The target is a DUF4325 domain-containing protein from Bacteroidales, and the binder is a nanobody.

Target sequence: MKQVVLNNILTAKSYPEAGTEFGMILQNAIEDKDTVQIDMLGVEAIPTMFMTTSLGYIMSKYGVDSLKKTMIFKNITKVQIERIGKYINDYAEVYNIK

Starting nanobody, with residues numbered sequentially along the chain: QVQLQQSGGGLVQAGGSLRLSCAASGRTFSKLAMGWFRQAPGKEREFVGGISSGGDTTTYADSVRGRFTISRDDAKATVYLQMNSLKPEDTAVYYCATNEYGLNLLTSEQVTIWGQGTQVTVSS

Computed backbone of the complex, before any changes:
Amino acid sequence: MKQVVLNNILTAKSYPEAGTEFGMILQNAIEDKDTVQIDMLGVEAIPTMFMTTSLGYIMSKYGVDSLKKTMIFKNITKVQIERIGKYINDYAEVYNIK
Amino acid sequence: QVQLQQSGGGLVQAGGSLRLSCAASGRTFSKLAMGWFRQAPGKEREFVGGISSGGDTTTYADSVRGRFTISRDDAKATVYLQMNSLKPEDTAVYYCATNEYGLNLLTSEQVTIWGQGTQVTVSS
Repeated sequence: MKQVVLNNILTAKSYPEAGTEFGMILQNAIEDKDTVQIDMLGVEAIPTMFMTTSLGYIMSKYGVDSLKKTMIFKNITKVQIERIGKYINDYAEVYNIK
Repeated sequence: QVQLQQSGGGLVQAGGSLRLSCAASGRTFSKLAMGWFRQAPGKEREFVGGISSGGDTTTYADSVRGRFTISRDDAKATVYLQMNSLKPEDTAVYYCATNEYGLNLLTSEQVTIWGQGTQVTVSS
């Protein structure tokens, strides 16, 4: 199981670049048939641009189920899980991803 | 809308075993990750373990690792918690759980749908 402190990625660079870095971590885990524990400690906002270049990228390349299987969140709030869940559903609907 | 119906549980002596079952209603069980939580008297509800959609990934709280096993049967829309080597400290109400987004569970904040709860009592 791979581990990520998301706020370290989010605060180190621009949101598109942070999303690309996180997307590569998710991609590597999927290809290794592994999971990523994502620590949400300190995360205040989850910008749409970050989600598009990470979660959106993964869904477009590997599908929705692969994304969901790979992610294990830690220290996540109810509001954050709802935002992420809604983003995934909306993205999958807009682009007809299964 | 998914509804969760639990069964199993009861009274068992320390060192014994129990299997809990949680049946889901609805057509989307195979897309759901499932989890088990427990709440002892006077304590907060705590994570016991989780299983991803498809069953490829299982996670366990340190206190139950090696003693409890989560499994799923998608044809029966049912998740199981096999509890072995039970201790009095395992005495609690056990809850199965899921979220409508199909995301893996690790904390109660991620749960949107709870089962009704099943009492497990382990006597010394």

Everything here, structures and outcomes alike, is computed; no assay has tested any of these designs.

The first step makes two substitutions in the nanobody's CDR2, D56Y/T57G, and is predicted to impair binding. In the starting design, binder D56 only grazes target K69, while binder T57 rests against target T35. The new Y56 does settle on K69, but G57 has no lasting contact, and binder L103 in CDR3 loses its packing on target K68. Glycine has no side chain to fill threonine's place, which may be part of the cost. The starting design stays as the template.

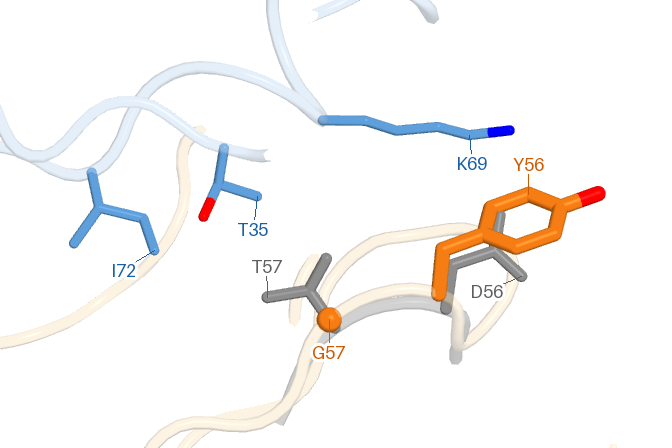
Close-up of D56Y/T57G, with the old side chains in gray, the new ones in orange and target residues T35, K69 and I72 in blue. The close-ups each come from a single predicted structure, whose polar contacts are dashed; the discussion ignores those that don't recur across predictions.

Next comes D56K/T107R, one substitution in CDR2 and one in CDR3. Predicted affinity falls sharply. R107 looks busy, packing on target I72 and K74 and hydrogen-bonding to the backbone of F73, where T107 only brushed I76. But the pose shifts, K56 touches nothing steadily, and the salt bridge between binder K31 and target D65 disappears. A lysine at 56 also adds positive charge near the target's K69, a plausible source of repulsion. The template is unchanged.

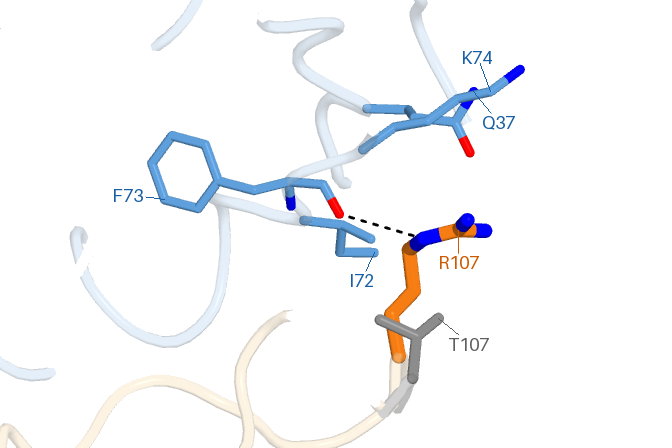
Close-up of T107R, the old binder laid onto the new pose, with target residues Q37, I72, F73 and K74.

The third step combines D56N in CDR2 with Y101S/L106R in CDR3, and it is superior by the score. The pose shifts again. Binder Y101 had packed on target E82 and G85; S101 sits on I81 instead, and its backbone hydrogen-bonds to N89. R106 keeps L106's contact with I72 but not the one with K74, and N56 merely skims D65. Elsewhere, binder T57 now packs on K69 and N99 on I81, while the K31 salt bridge to D65 is lost. With three substitutions and a moved pose, the contacts don't show which change helps. All three carry forward in the new template.

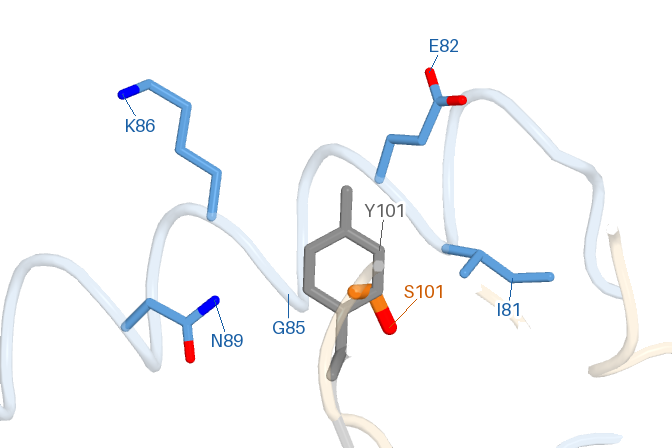
Close-up of Y101S, with target residues I81, E82, G85, K86 and N89.

Two CDR3 substitutions follow, L103P/T107K, and they are predicted to impair binding severely. In the template, binder L103 packs on target I81 and I84, and the T107 side chain hydrogen-bonds to the backbone of F73. With both replaced, the model finds no binding pose it can trust, so there are no new contacts to compare. Proline is more rigid than leucine and offers less greasy surface, which may unsettle this part of the loop. The template stays.

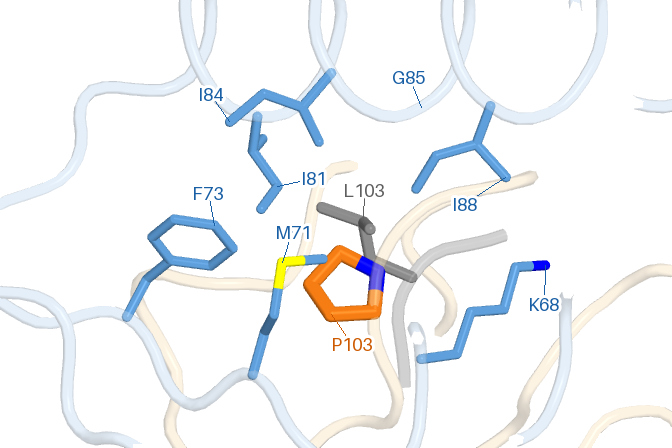
Close-up of L103P, with target residues K68, M71, F73, I81, I84, G85 and I88.

S101R/N104Y, again in CDR3, is far inferior by the score. On paper the contacts look richer: R101 forms a salt bridge with target E82 and packs on I81 and G85, while Y104 reaches D65, K68 and K69, where N104 packed on K68 alone. Binder N99 loses I81 and L103 loses I84. Those losses are modest beside the gains, so the contacts don't really account for so large a drop. The template is kept.

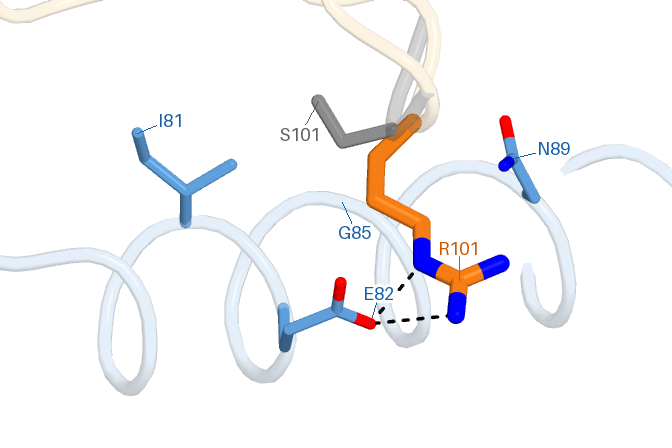
Close-up of S101R, with target residues I81, E82, G85 and N89.

Now three CDR3 positions change together: N99D/S101F/T112D. Predicted affinity decreases by a wide margin. F101 spreads over target I81, E82, G85 and K86, and D112 gains a salt bridge with K78, where T112 had simply packed. D99, however, loses N99's contact with I81, and in a shifted pose binder T57 lets go of K69. A charged aspartate is a poor match for greasy I81, which may contribute, though nothing here separates the three. The template remains.

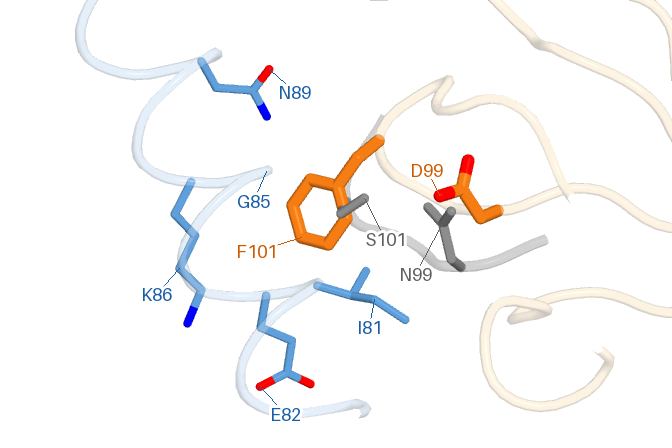
Close-up of N99D/S101F, with target residues I81, E82, G85, K86 and N89.

S101Y/T107I restores the starting tyrosine at 101 and puts isoleucine at 107. Binding is predicted to be much weaker. Y101 packs on target I81, E82, G85 and K86 and keeps the backbone hydrogen bond to N89, so that end of CDR3 looks well supplied. I107, by contrast, just skims F73, whose backbone T107 had held by a hydrogen bond. Isoleucine's side chain cannot hydrogen-bond, so the loss at 107 is a reasonable suspect. The substitutions are dropped.

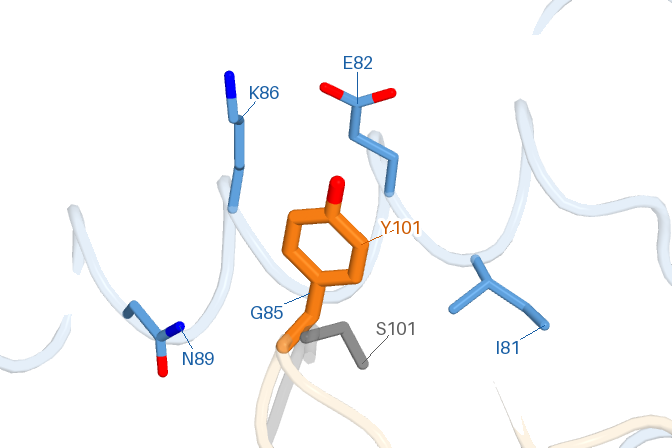
Close-up of S101Y, with target residues I81, E82, G85, K86 and N89.

The next pair is G102N/E109I, both in CDR3, and predicted affinity falls heavily. In the template, the backbone of binder G102 hydrogen-bonds to target K68, while E109 packs on K74 and its side chain hydrogen-bonds to the backbone of N75. The model cannot place the variant reliably. Isoleucine has neither glutamate's charge to suit K74 nor any way to hydrogen-bond to N75, which may matter here. The template holds.

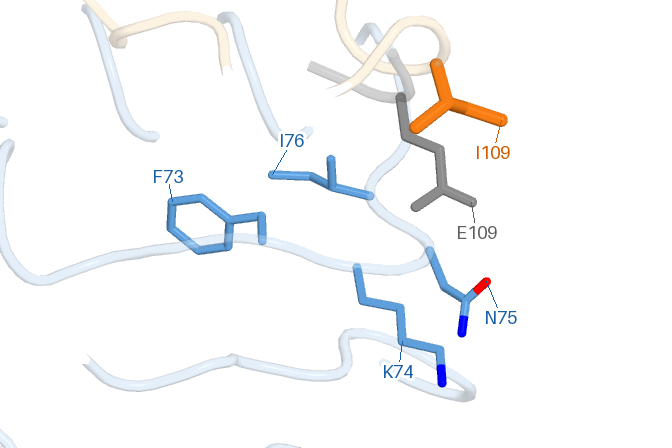
Close-up of E109I, with target residues F73, K74, N75 and I76.

G102D/R106K/T112R alters three CDR3 positions and is predicted to impair binding badly. Before the change, the backbone of binder G102 bonds to target K68, R106 packs on I72 and T112 packs on K78. Afterwards no dependable pose emerges. An arginine at 112 would bring positive charge towards the target's K78, so repulsion is one possible reason, but the three substitutions cannot be told apart. The template does not move.

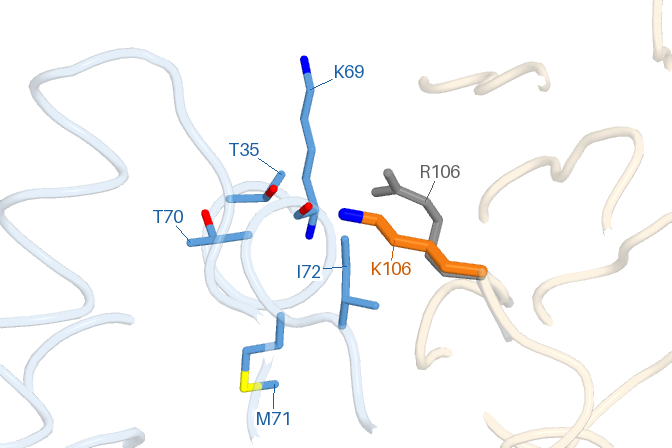
Close-up of R106K, the variant laid onto the earlier design's pose, with target residues T35, K69, T70, M71 and I72.

Back in CDR2, S53G/T57I is inferior by the score. G53 gives up S53's faint touch on target K68. I57 keeps T57's packing on K69 and adds D65, so contact is not what is missing. Isoleucine is greasy, though, and both of those neighbors are charged, which may make the extra packing worth little. The template stands.

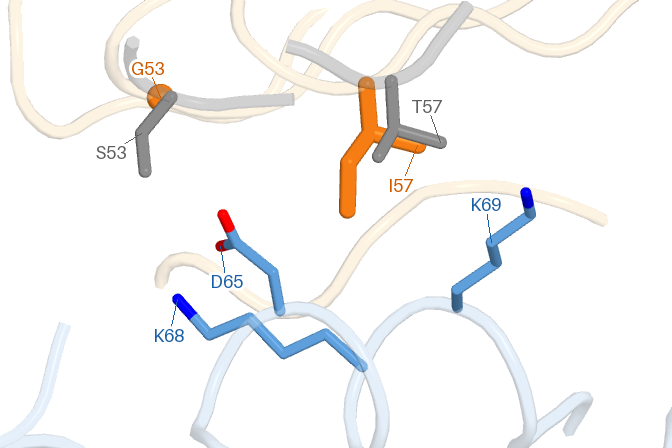
Close-up of S53G/T57I, with target residues D65, K68 and K69.

G54S/S101Y pairs a small CDR2 change with tyrosine at 101 once more, and this time predicted affinity rises. G54 had no lasting contact; S54 hydrogen-bonds to target D65, as does binder N56. Y101 packs on I81, E82 and K86, and its backbone still bonds to N89. Tyrosine's broad ring offers more surface than serine, a likely benefit. The same S101Y sat in a much weaker design alongside T107I, so the company it keeps matters. Both substitutions enter the new template.

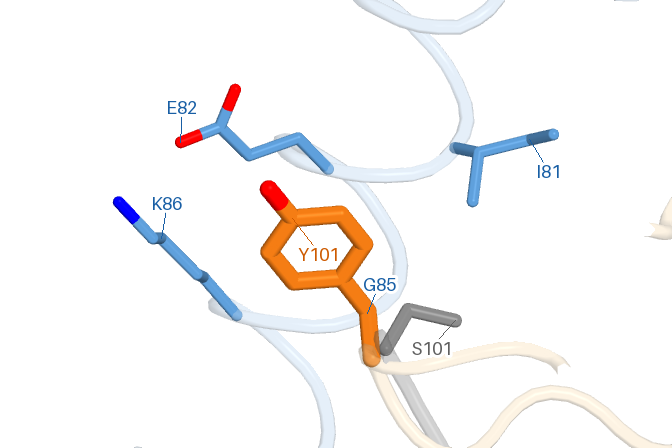
Close-up of S101Y, made together with G54S, with target residues I81, E82, G85 and K86.

The following step, S54R/Y101T, touches the same two positions, and predicted affinity drops steeply. R54 trades the hydrogen bond with target D65 for a salt bridge. T101 only grazes I81, E82 and G85, and the backbone bond to N89 is gone. Threonine is much smaller than tyrosine and has no ring, so lost surface at 101 may outweigh the new charge pair. The template is retained.

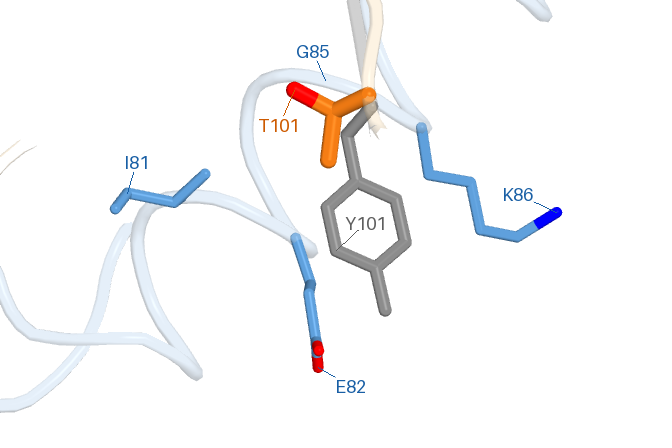
Close-up of Y101T, with target residues I81, E82, G85 and K86.

N56D/Q110G returns the starting aspartate to CDR2 and places a glycine in CDR3. It is predicted to improve binding. D56 now packs on target K69 and forms a salt bridge with it, a natural match of opposite charges. Q110 had packed on F73 and hydrogen-bonded to its backbone; G110 instead makes a backbone-to-backbone bond with I76. The pose shifts, costing the S54 bond to D65 but letting binder T57 hydrogen-bond to the backbone of K69 and T59 pack on I72. Which substitution matters more is unresolved. Both join the template.

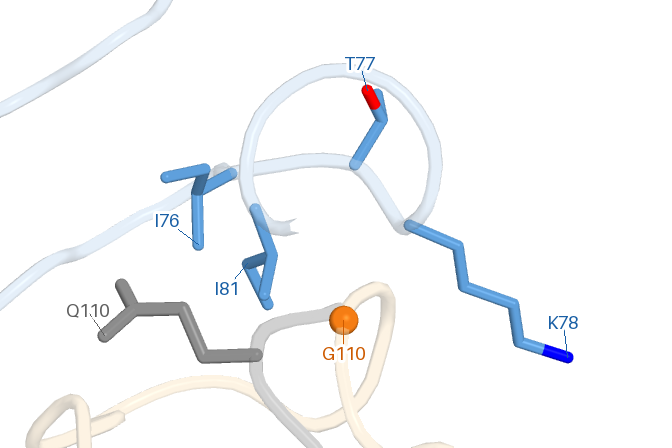
Close-up of Q110G, the old binder laid onto the new pose, with target residues I76, T77, K78 and I81.

T57A/L105T/T112L spans CDR2 and CDR3, and is predicted to impair binding. A57 loses T57's hydrogen bond to the backbone of target K69, and D56 no longer packs on that lysine. T105 still covers I81 and adds I76, while L112 keeps K78 and adds I81. Alanine has no hydroxyl with which to replace the lost bond, which may explain some of the decline. The template persists.

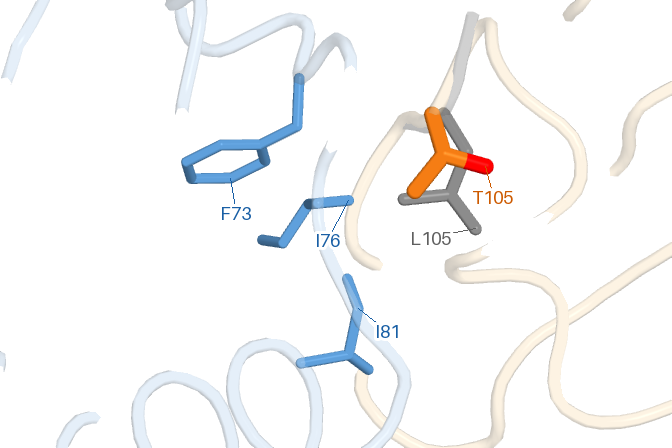
Close-up of L105T, with target residues F73, I76 and I81.

E109L/G110P changes two neighbors in CDR3 and is far inferior by the score. L109 loses E109's packing on target N75. P110 packs on I76, T77, K78 and I81 but gives up the backbone bond to I76, and in CDR2 binder S52, D56 and T57 lose contacts with K69. Proline is far less flexible than glycine, so it may force the loop into a less suitable shape. The template is untouched.

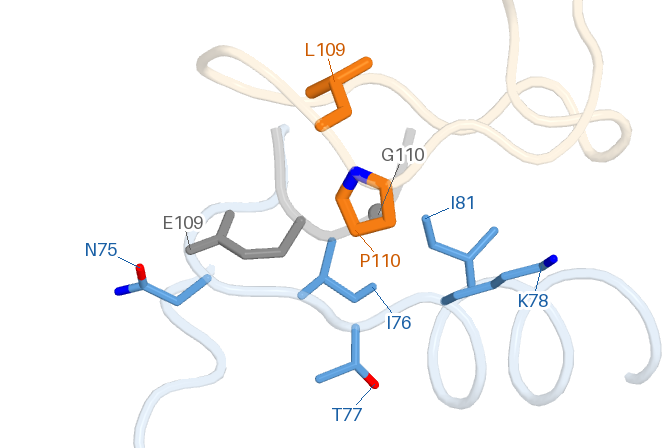
Close-up of E109L/G110P, with target residues N75, I76, T77, K78 and I81.

With N104Y/R106M/T112W, all in CDR3, predicted affinity again decreases greatly. Y104 keeps its packing on target I72 and its backbone bond to F73, but loses the side-chain hydrogen bonds to the backbone of K68 and M71. M106 packs on Q37, I72 and K74 in place of R106's hydrogen bond to Q37, and W112 loses K78. Binder D56 also drops its salt bridge with K69. Swapping polar groups for bulk may be a bad bargain here. The template survives.

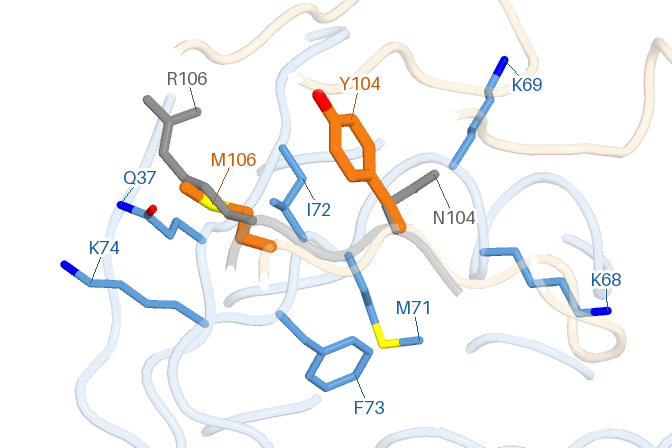
Close-up of N104Y/R106M, with target residues Q37, K68, K69, M71, I72, F73 and K74.

Y101R/N104S, also in CDR3, is predicted to impair binding strongly. The template's Y101 packs on target I81, E82, G85 and K86, and N104 hydrogen-bonds to the backbone of K68 and M71. The model offers no trustworthy pose for the variant. Serine is shorter than asparagine and lacks its amide, so it may not replace both bonds. The template is not replaced.

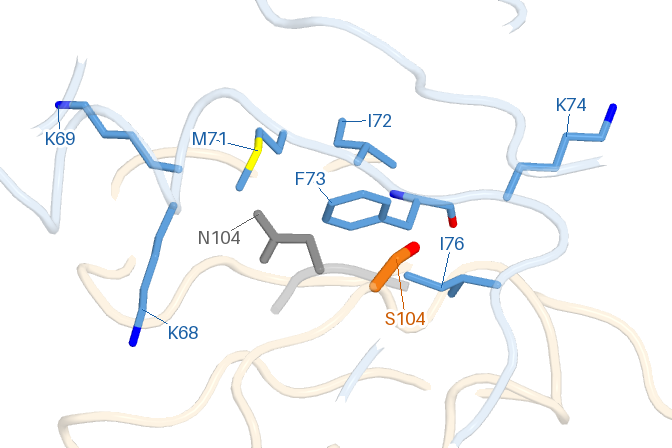
Close-up of N104S, the variant laid onto the earlier design's pose, with target residues K68, K69, M71, I72, F73, K74 and I76.

That was the last step, so the best design overall is the one from N56D/Q110G. It differs from the start by G54S/L106R/Q110G, since positions 56 and 101 have returned to their original residues. It is predicted to bind far better than the start, with a confidently modelled interface.

Final nanobody: QVQLQQSGGGLVQAGGSLRLSCAASGRTFSKLAMGWFRQAPGKEREFVGGISSSGDTTTYADSVRGRFTISRDDAKATVYLQMNSLKPEDTAVYYCATNEYGLNLRTSEGVTIWGQGTQVTVSS

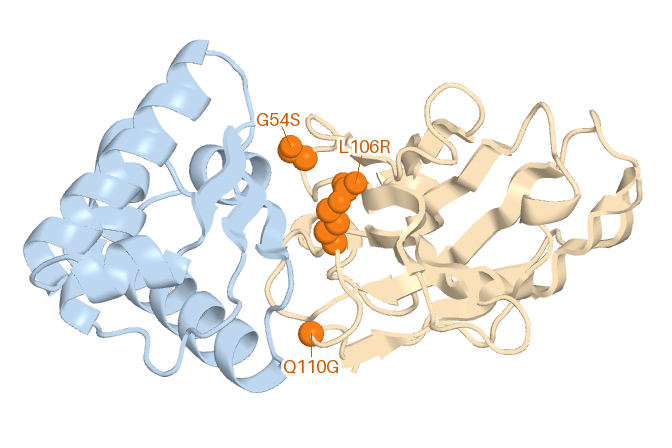
The whole final complex, with the target in pale blue, the binder in pale orange and the side chains that differ from the start as orange spheres.

This target presents greasy residues (I72, F73, I81, I84) among many lysines, and the predictions favor a binder that serves both. In CDR3, L103 and L105 supply the greasy contacts, and Y101 adds an aromatic one over I81, E82, G85 and K86. Serine at 101 also appeared in an improved design, so tyrosine is favored rather than proven essential. N104 looks valuable for its hydrogen bonds to the target's backbone: both tyrosine and serine there came with large predicted losses.

In CDR2, an acidic D56 suits K69, and a small polar T57 is favored, since glycine, isoleucine and alanine all came in weaker designs. Arginine at 106, glycine at 102 and 110, and threonine at 107 and 112 are also worth keeping. What to avoid is proline at 103 or 110, lysine at 56, and greasy replacements for E109 or T107. Nearly all these substitutions were tried in company, so each lesson is a lean, not a proof. And since several variants gained contacts yet scored worse, a longer list of contacts is no guarantee of a better predicted binder.